The target is lactoylglutathione lyase from Alphaproteobacteria.

Target sequence: MTIGLKQLAHVCIFARDVEETRRFYEDALGMKTVFDFTREGRIFGFYLDAGNRTFVEVFENASAEYSGRNQINHMCLEVEDLAAAVEHLRGQGIEPTEPKKGVDETWQAWVDDPNGVKIEIFQYTDASAQFTGGTREADW

Starting antibody Fv, numbered sequentially along each chain: VH: EVTLKESGPALVKPTQTLTLTCTFSGFGKSIYFQKAGWIRQPPGKALEWLANIKYFRSKAYNPSLKNRLTISKDTSKNQVVLTMTNMDPVDTATYYCARVRKKGLDVWGQGTMVTVSS VL: DIQMTQSPSSLSASVGDRVTITCLASEDIDNNLAWYQQKPGKAPKLLIYAADKLESGVPSRFSGSGSGTDYTLTISSLQPEDFATYYCQQRYDDLLTFGGGTKVEIK

A model of the two together, with the target as the first chain:
């Protein structure tokens, strides 16, 4: 007997500035706002469509800080063509890392959002361990 | 090729507010996501970092000057603007803007000399 | 606050000499250090990033080394165009503190 788990439905991040964060996820990453949260007519949060009935939930918190030592360390967003995505981001002045292939047979690059949240941008391959299974020895 | 150019007054009287503008050229897109900073150098002295802006609202200031500094962007003109209040003769310096990357300040303007005197 | 102590403040050297410049951080900066070259009347130019990586177009006679709090810029064979002032900068926190500079002069 199980709880009937279907999928990871969303992750929630804090934004020190809602409109700055929205603009990054929409204009840089190409995501779309699904709906806003308001309090007394002021927008303080929103949902971004991440595909396949999954979402990124954003709430305002002016004092929030990301330390890089958080137990939820990053989120990962799949793209169709990592090299093209990296070039697109660089053309906007954003600094993703160089694409690298991991021991799990995925192509990976990294970017920070305006709040310092780490985002992995990545591309599967047919050989990716997520689909083929097995054991991979870390090379880091 | 991205280039930066500072503009502003060459002479400011004590107590006045200095406004400097850094114009980005040569990249073809809005500077909304470009990171930028300001650095100054008094004649014959070391470089001193003043302020950075990431995106639009993520800003950092030199703690010794933070009450006097404001950094902002005007994306319609591809400009980054620094204001510094209550100028004093000790603030006489060459003021540089620079593009901020994780690796370092990889593109600098030529600098603009600002003299503060009565 | 992270303090950056750069030494020496100046030095005299001849073309062909090996030159070393040191930068000491008041706390561990985890290789988040950049080196800049500034010639008289010009803006600084990035030379070395992440303590030991050469910026594009920088001659291989320049190298960076060190870790923790202690960092070194080395010019293996000084050329006439290398007479300049050199600055380190910590990039560990958002305050981006510069060292005091090292002026390299013709002997």
């Amino acid at each position: 007997m199980t709880i009937g788990l279907k999928q990871l439905a969303h992750v929630c991040i804090f934004a020190r500035d809602v409109e700055e964060t929205r603009r990054f996820y929409e204009d840089a990453l190409g995501m779309k706002t699904v709906f806003d949260f308001t309090r007394e007519g002021r927008i303080f949060g929103f949902y971004l469509d991440a595909g396949n009935r999954t979402f990124v939930e954003v709430f305002e918190n002016a004092s929030a800080e990301y330390s890089g030592r958080n137990q939820i360390n990053h989120m990962c967003l799949e793209v169709e063509d990592l090299a093209a995505a990296v070039e697109h981001l660089r053309g906007q002045g954003i600094e993703p890392t160089e694409p690298k292939k991991g021991v799990d047979e995925t192509w990976q690059a990294w970017v920070d959002d305006p709040n310092g949240v780490k985002i992995e941008i990545f591309q599967y391959t047919d050989a990716s361990a997520q689909f083929t299974g097995g054991t991979r020895e870390a090379d880091w | 090729e991205v280039t930066l150019k500072e503009s502003g007054p060459a002479l400011v009287k004590p107590t006045q507010t200095l406004t400097l503008t850094c114009t980005f050229s040569g990249f073809g897109k809005s500077i909304y996501f470009q990171k930028a900073g300001w650095i100054r150098q008094p004649p014959g002295k070391a470089l001193e970092w003043l302020a950075n802006i990431k995106y639009f609202r993520s800003k950092a200031y030199n703690p010794s000057l933070k009450n006097r500094l404001t950094i902002s962007k005007d994306t319609s003109k591809n400009q980054v603007v620094l204001t510094m209040t209550n100028m004093d003769p000790v603030d006489t310096a060459t003021y540089y803007c620079a593009r901020v990357r994780k690796k370092g300040l990889d593109v600098w303007g030529q600098g603009t000399m600002v003299t503060v005197s009565s | 606050d992270i303090q950056m102590t750069q030494s020496p403040s100046s030095l005299s050297a001849s073309v062909g000499d090996r030159v070393t410049i040191t930068c000491l951080a008041s706390e561990d900066i985890d290789n988040n250090l950049a080196w800049y070259q500034q010639k008289p009347g010009k803006a600084p130019k990035l030379l070395i990033y992440a303590a030991d990586k050469l910026e594009s177009g920088v001659p291989s006679r320049f190298s960076g080394s060190g870790s923790g709090t202690d960092y070194t810029l080395t010019i293996s064979s000084l050329q006439p165009e290398d007479f300049a002032t050199y600055y380190c900068q910590q990039r560990y926190d958002d305050l981006l503190t510069f060292g005091g500079g090292t002026k390299v002069e013709i002997k």

The structures and binding effects described here, however plausible, are computed predictions rather than measurements.

Is the VH Tyr55 to Met variant predicted to be a stronger or weaker binder than its parent, the starting sequence?

Result: Neither, about on par with it. In CDR-H2, the tyrosine rests against target Glu20 and Pro114. Methionine keeps both contacts and also reaches target Phe24, suggesting that a long, nonpolar side chain can stand in for the ring. The parent sequence keeps tyrosine.

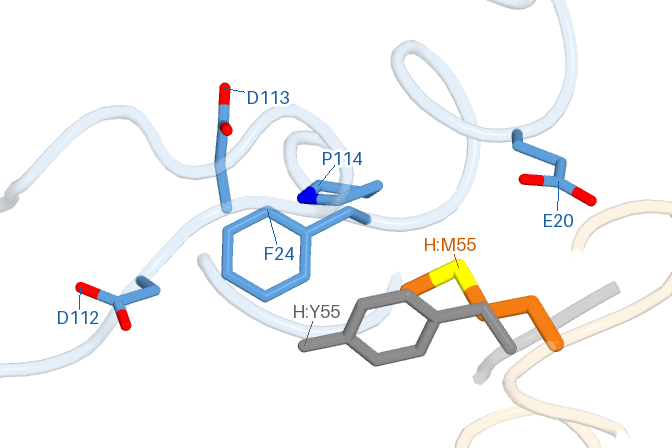
VH Tyr55 to Met, with the old side chain in gray, the new one in orange, and target residues including Glu20, Phe24 and Pro114 in blue. Only one of the repeated predictions is pictured each time, with dashes for its possible hydrogen bonds; some don't hold up in repeat predictions, and the text doesn't count them.

What is the predicted effect of VH Ser58 to Ile on binding?

Result: Negative. This CDR-H2 serine hydrogen-bonds to target Glu20 through both backbone and side chain, whereas isoleucine leans on target Pro114. VH Ser30 and Tyr32 gain hydrogen bonds, but VH Lys102 loses its salt bridge to target Asp112. A branched, nonpolar group probably makes a poor neighbor for the acidic Glu20, and the mutation is dropped.

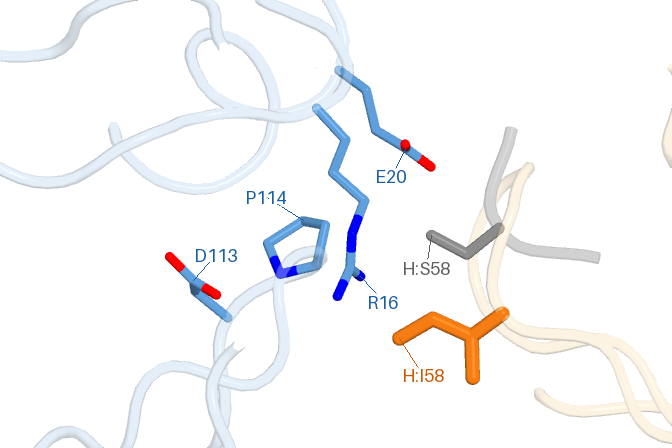
VH Ser58 to Ile beside target Arg16, Glu20, Asp113 and Pro114.

Up, down or flat: how does VH Phe56 to Ala affect predicted binding?

Result: Up. Both residues bond to target Glu20 through the CDR-H2 backbone, which requires no ring. The salt bridge from VH Lys102 to target Asp112 disappears, so the contacts do not explain the gain, though the loop may settle more easily with less bulk. This variant becomes the parent sequence.

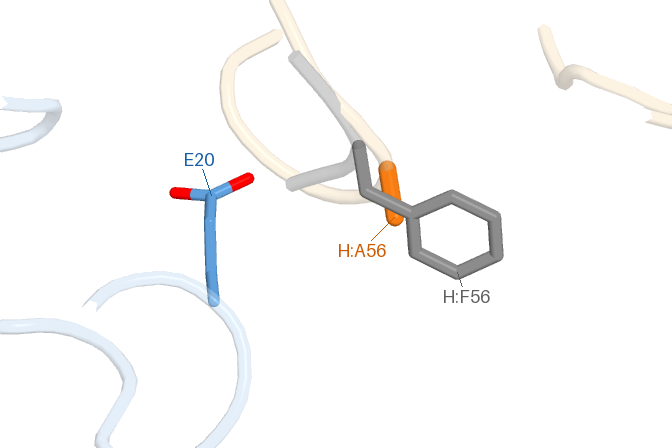
VH Phe56 to Ala beside target Glu20.

Is the VH Lys102 to Tyr variant expected to bind more strongly or more weakly than the parent sequence?

Result: Far more weakly. The CDR-H3 lysine makes a backbone hydrogen bond to target Glu95 and brings positive charge near that acid. The variant cannot be placed reliably on the target, so its contacts are unknown. Lost charge and added bulk are both possible causes, and lysine stays.

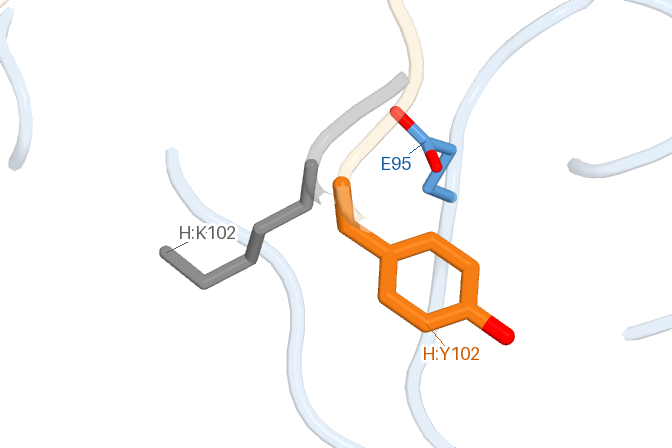
VH Lys102 to Tyr near target Glu95, with the variant overlaid on the parent's pose.

What is the effect of VH Tyr32 to Phe on modelled binding?

Result: Neutral. Either CDR-H1 ring lies against target Arg23, and phenylalanine also meets target Glu20, so the hydroxyl seems dispensable. Other shifts may cancel out: VH Ser30 and Lys102 gain hydrogen bonds, while VH Ser58 loses its bonds to target Glu20 and VH Phe33 leaves target Arg23. Tyrosine is retained.

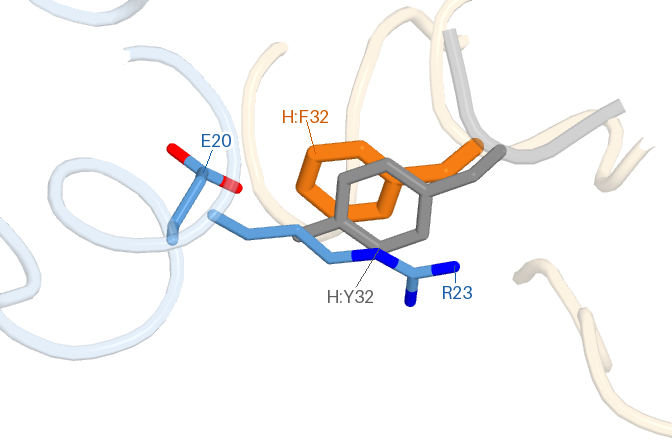
VH Tyr32 to Phe with target Glu20 and Arg23.

Does VH Ser58 to Asn send predicted binding up or down, or leave it flat?

Result: Up. The local contacts do not show why, since asparagine only grazes target Glu20 where serine forms hydrogen bonds. Elsewhere, VH Lys29 gains contact with target Gln92 and VH Lys102 bonds to the backbone of target Glu95, while VH Phe27, Arg57 and Arg101 give up some interactions. Taken with the isoleucine variant, this suggests that the position prefers a polar residue. Asparagine is carried forward.

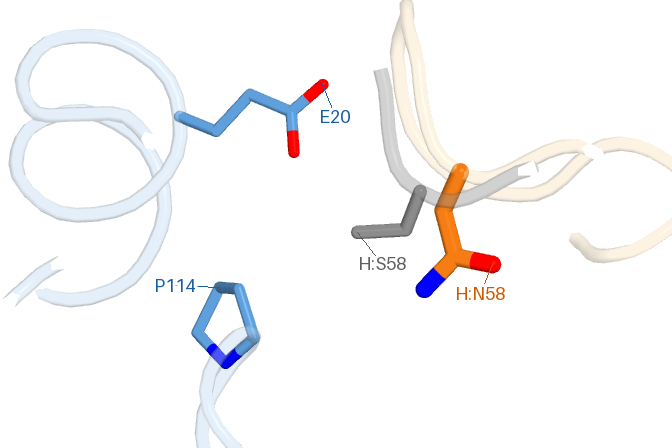
VH Ser58 to Asn with target Glu20 and Pro114.

Is the VH Lys29 to Ser variant a stronger or weaker predicted binder than the parent sequence?

Result: Neither, about the same. The CDR-H1 lysine lies along target Gly91 and Gln92 at the end of a helix. The shorter serine instead hydrogen-bonds to the Gly91 backbone, and VH Gln34 and Arg101 pick up contacts with target Gly93. The trade appears even, and lysine remains.

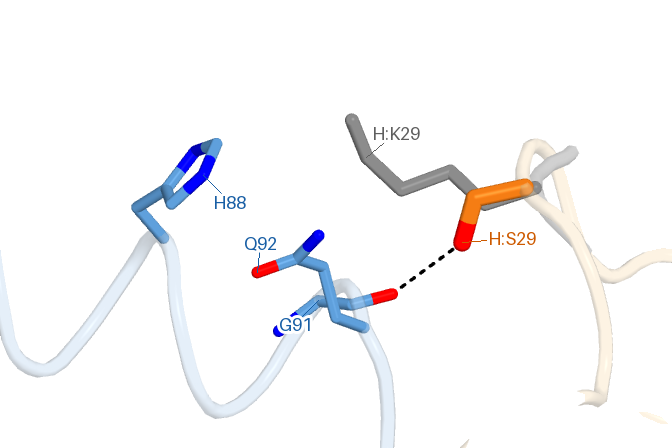
VH Lys29 to Ser near target His88, Gly91 and Gln92.

What effect is VH Phe27 to Leu expected to have on binding?

Result: Negative. This CDR-H1 ring covers target Gln92 and Gly93, where the helix gives way to a loop. Leucine makes no lasting contact, and VH Phe33 also slips off target Arg23. Although nonpolar, leucine probably lacks the reach and flat face needed here. The parent sequence is unchanged.

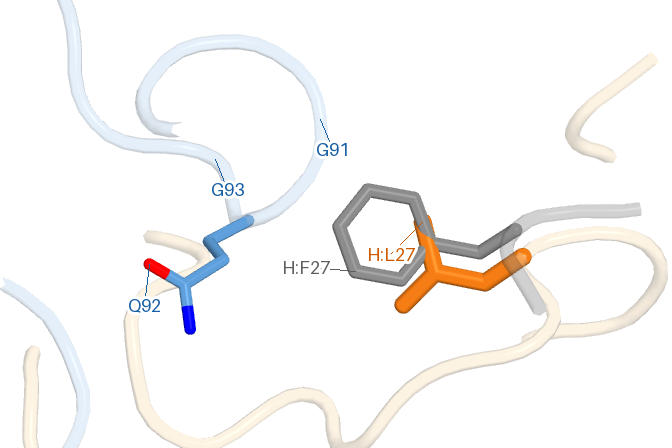
VH Phe27 to Leu near target Gly91, Gln92 and Gly93.

Up, down or flat: how does VH Tyr55 to Arg affect computed binding?

Result: Sharply down. Arginine preserves the tyrosine's contacts with target Glu20 and Pro114 and adds a salt bridge to Glu20. However, VH Ala56 and Arg57 lose their backbone bonds to that glutamate, and Arg57 loses its salt bridge to target Asp17. The new charge pair seems to come at the expense of the rest of the loop, so tyrosine stays.

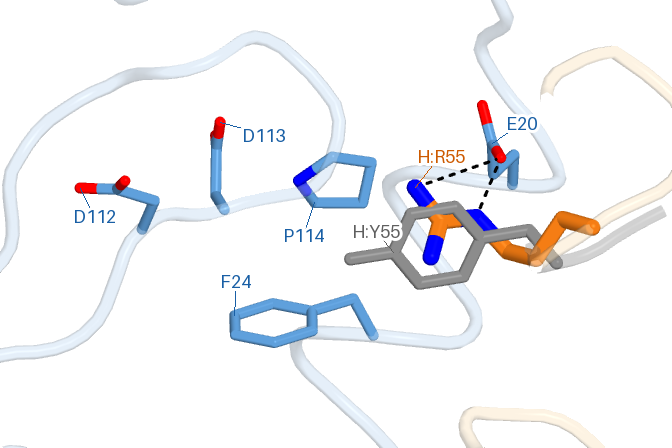
VH Tyr55 to Arg among target residues including Glu20, Phe24 and Pro114.

Does VH Gln34 to Val give a stronger or weaker predicted binder than the parent sequence?

Result: Stronger. Both residues merely brush target Gln92 and Gly93 from CDR-H1, so direct contact does not account for the difference. VH Asn58 gains a backbone hydrogen bond to target Glu20, hinting that the compact valine helps position the binding loops. Valine joins Ala56 and Asn58 in the parent VH.

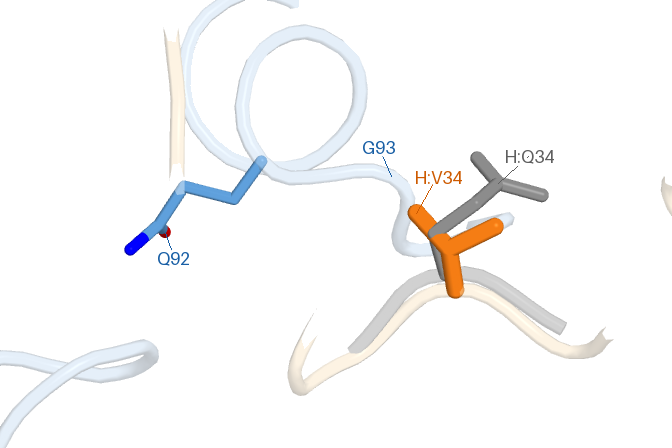
VH Gln34 to Val beside target Gln92 and Gly93.

What is the predicted effect of VH Ala56 to Phe on binding?

Result: Negative. Alanine now has only slight contact with target Glu20, and restoring phenylalanine brings a backbone bond to it. VH Arg57 also settles against target Asp17, but VH Asn58 loses its bond to Glu20 and VH Phe33 loses contact with target Arg23. Bulk again appears unhelpful at this position, and alanine is kept.

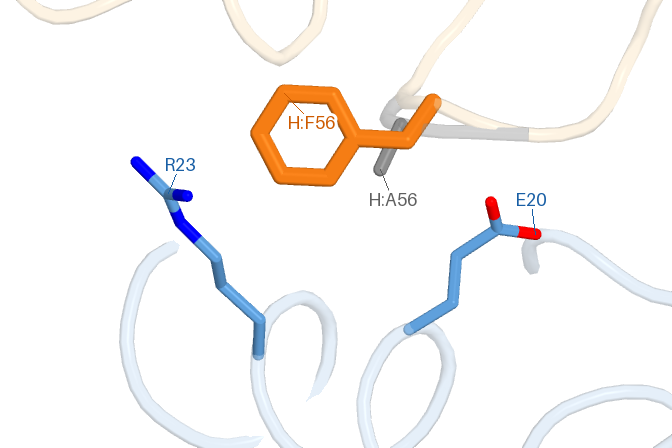
VH Ala56 to Phe with target Glu20 and Arg23.

Is modelled binding up, down or flat for the VH Tyr55 to Thr variant?

Result: Down, by a wide margin. Threonine touches and hydrogen-bonds to target Glu20 but no longer reaches target Pro114. Among other shifts, VH Arg57 and Asn58 lose their backbone bonds to Glu20. Together with methionine and arginine, this points to a need for a large, uncharged side chain. The mutation is set aside.

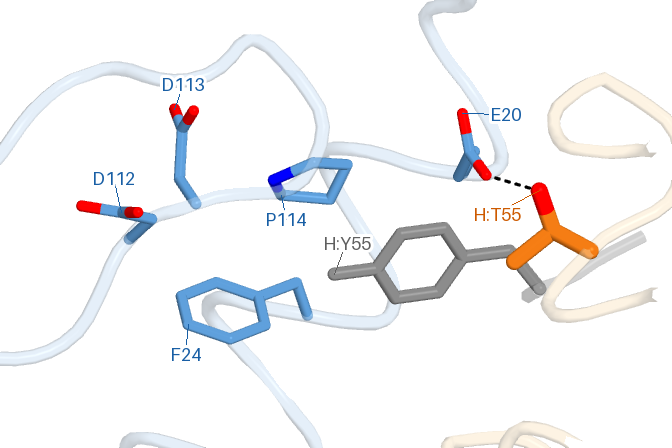
VH Tyr55 to Thr among target residues including Glu20, Phe24 and Pro114.

Is the VH Val100 to Asp variant predicted to be a stronger or weaker binder than the parent sequence?

Result: Weaker. This CDR-H3 valine sits at the fringe of target Glu95. Aspartate holds no stable contact, and the backbone bond from VH Asn58 to target Glu20 is lost. Such sparse contacts leave the cause open, but an acid could repel Glu95 or alter the loop's shape. Valine stays.

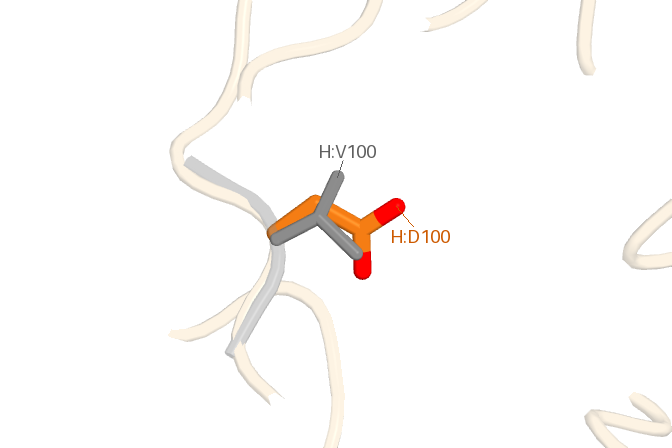
VH Val100 to Asp, with no target residue near enough to be shown.

What is the computed effect of VH Ala56 to Gly on binding?

Result: Negative, and strongly so. Neither residue does more than skim target Glu20, but the neighbors change. VH Tyr55 leaves Glu20 and bonds to the backbone of target Asp112, VH Asn58 loses its Glu20 bond, and VH Phe27 leaves target Gly93. Glycine may make CDR-H2 too flexible to hold its shape, and the parent sequence keeps alanine.

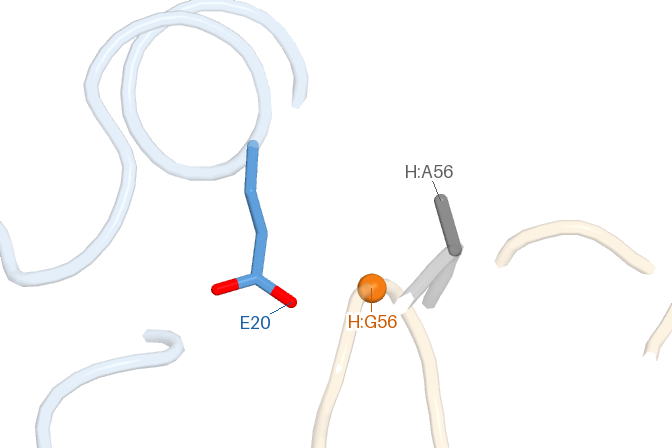
VH Ala56 to Gly beside target Glu20.

Up, down or flat: how does VH Phe33 to Ile affect predicted binding?

Result: Steeply down. This CDR-H1 ring nestles against target Arg23, Phe24, Asp27 and Ala28 on a helix and Ile94 in a nearby loop. No dependable bound structure emerges for the variant. The smaller, branched isoleucine presumably cannot fill the same space, and phenylalanine is retained.

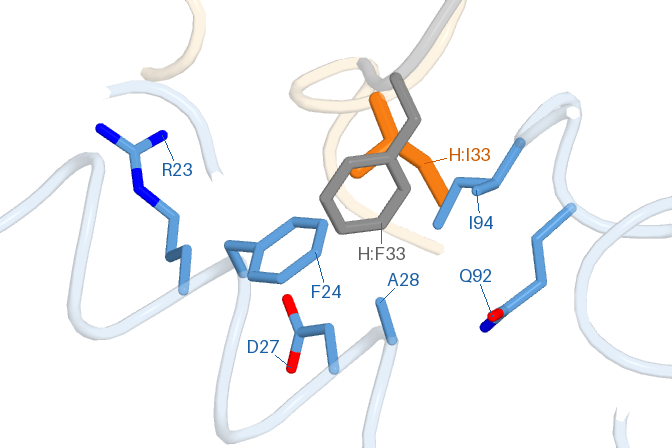
VH Phe33 to Ile with target Arg23, Phe24, Asp27, Ala28, Gln92 and Ile94.

What is the expected effect of VH Ala56 to Tyr on binding?

Result: Negative. In place of alanine's light touch on target Glu20, tyrosine hydrogen-bonds to target Arg23, while VH Phe33 loses its contact with that arginine. Phenylalanine in this parent brings the same loss, suggesting that a ring here disturbs nearby packing. Alanine remains.

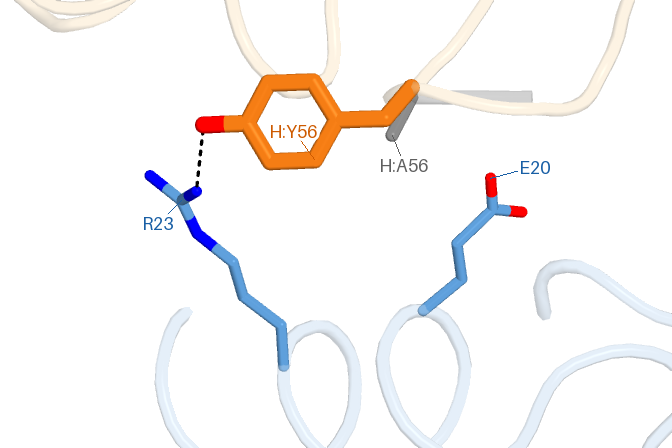
VH Ala56 to Tyr with target Glu20 and Arg23.

The best design overall combines VH Gln34 to Val, Phe56 to Ala and Ser58 to Asn. It is predicted to bind far better than the starting sequence, and its interface is modelled with confidence.

Final sequence: VH: EVTLKESGPALVKPTQTLTLTCTFSGFGKSIYFVKAGWIRQPPGKALEWLANIKYARNKAYNPSLKNRLTISKDTSKNQVVLTMTNMDPVDTATYYCARVRKKGLDVWGQGTMVTVSS VL: DIQMTQSPSSLSASVGDRVTITCLASEDIDNNLAWYQQKPGKAPKLLIYAADKLESGVPSRFSGSGSGTDYTLTISSLQPEDFATYYCQQRYDDLLTFGGGTKVEIK

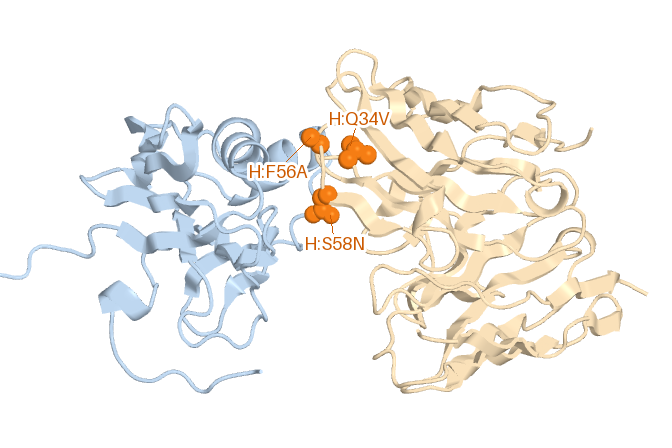
The whole final complex, with the target in pale blue, the binder in pale orange, and side chains that differ from the start as orange spheres.

Against this target, the predictions favor an interface carried by the VH loops. CDR-H1 supplies aromatic rings: Phe33 against the target helix and Ile94, Phe27 over target Gln92 and Gly93, and tyrosine or phenylalanine at position 32 against target Arg23. VH position 29 accepts lysine or serine, and valine is preferred to glutamine at 34.

Around target Glu20, the favored CDR-H2 has a large, uncharged residue at 55 that reaches target Pro114, alanine at 56, Arg57 paired with target Asp17, and a polar asparagine at 58. In CDR-H3, the positively charged Arg101 and Lys102 meet target Glu95.

The predictions argue against aliphatic replacements for VH Phe27 or Phe33, a short or positively charged residue at VH 55, a ring or glycine at 56, isoleucine at 58, an acid at 100 and tyrosine at 102. They also disfavor gaining a hydrogen bond or salt bridge at the cost of the contacts around it.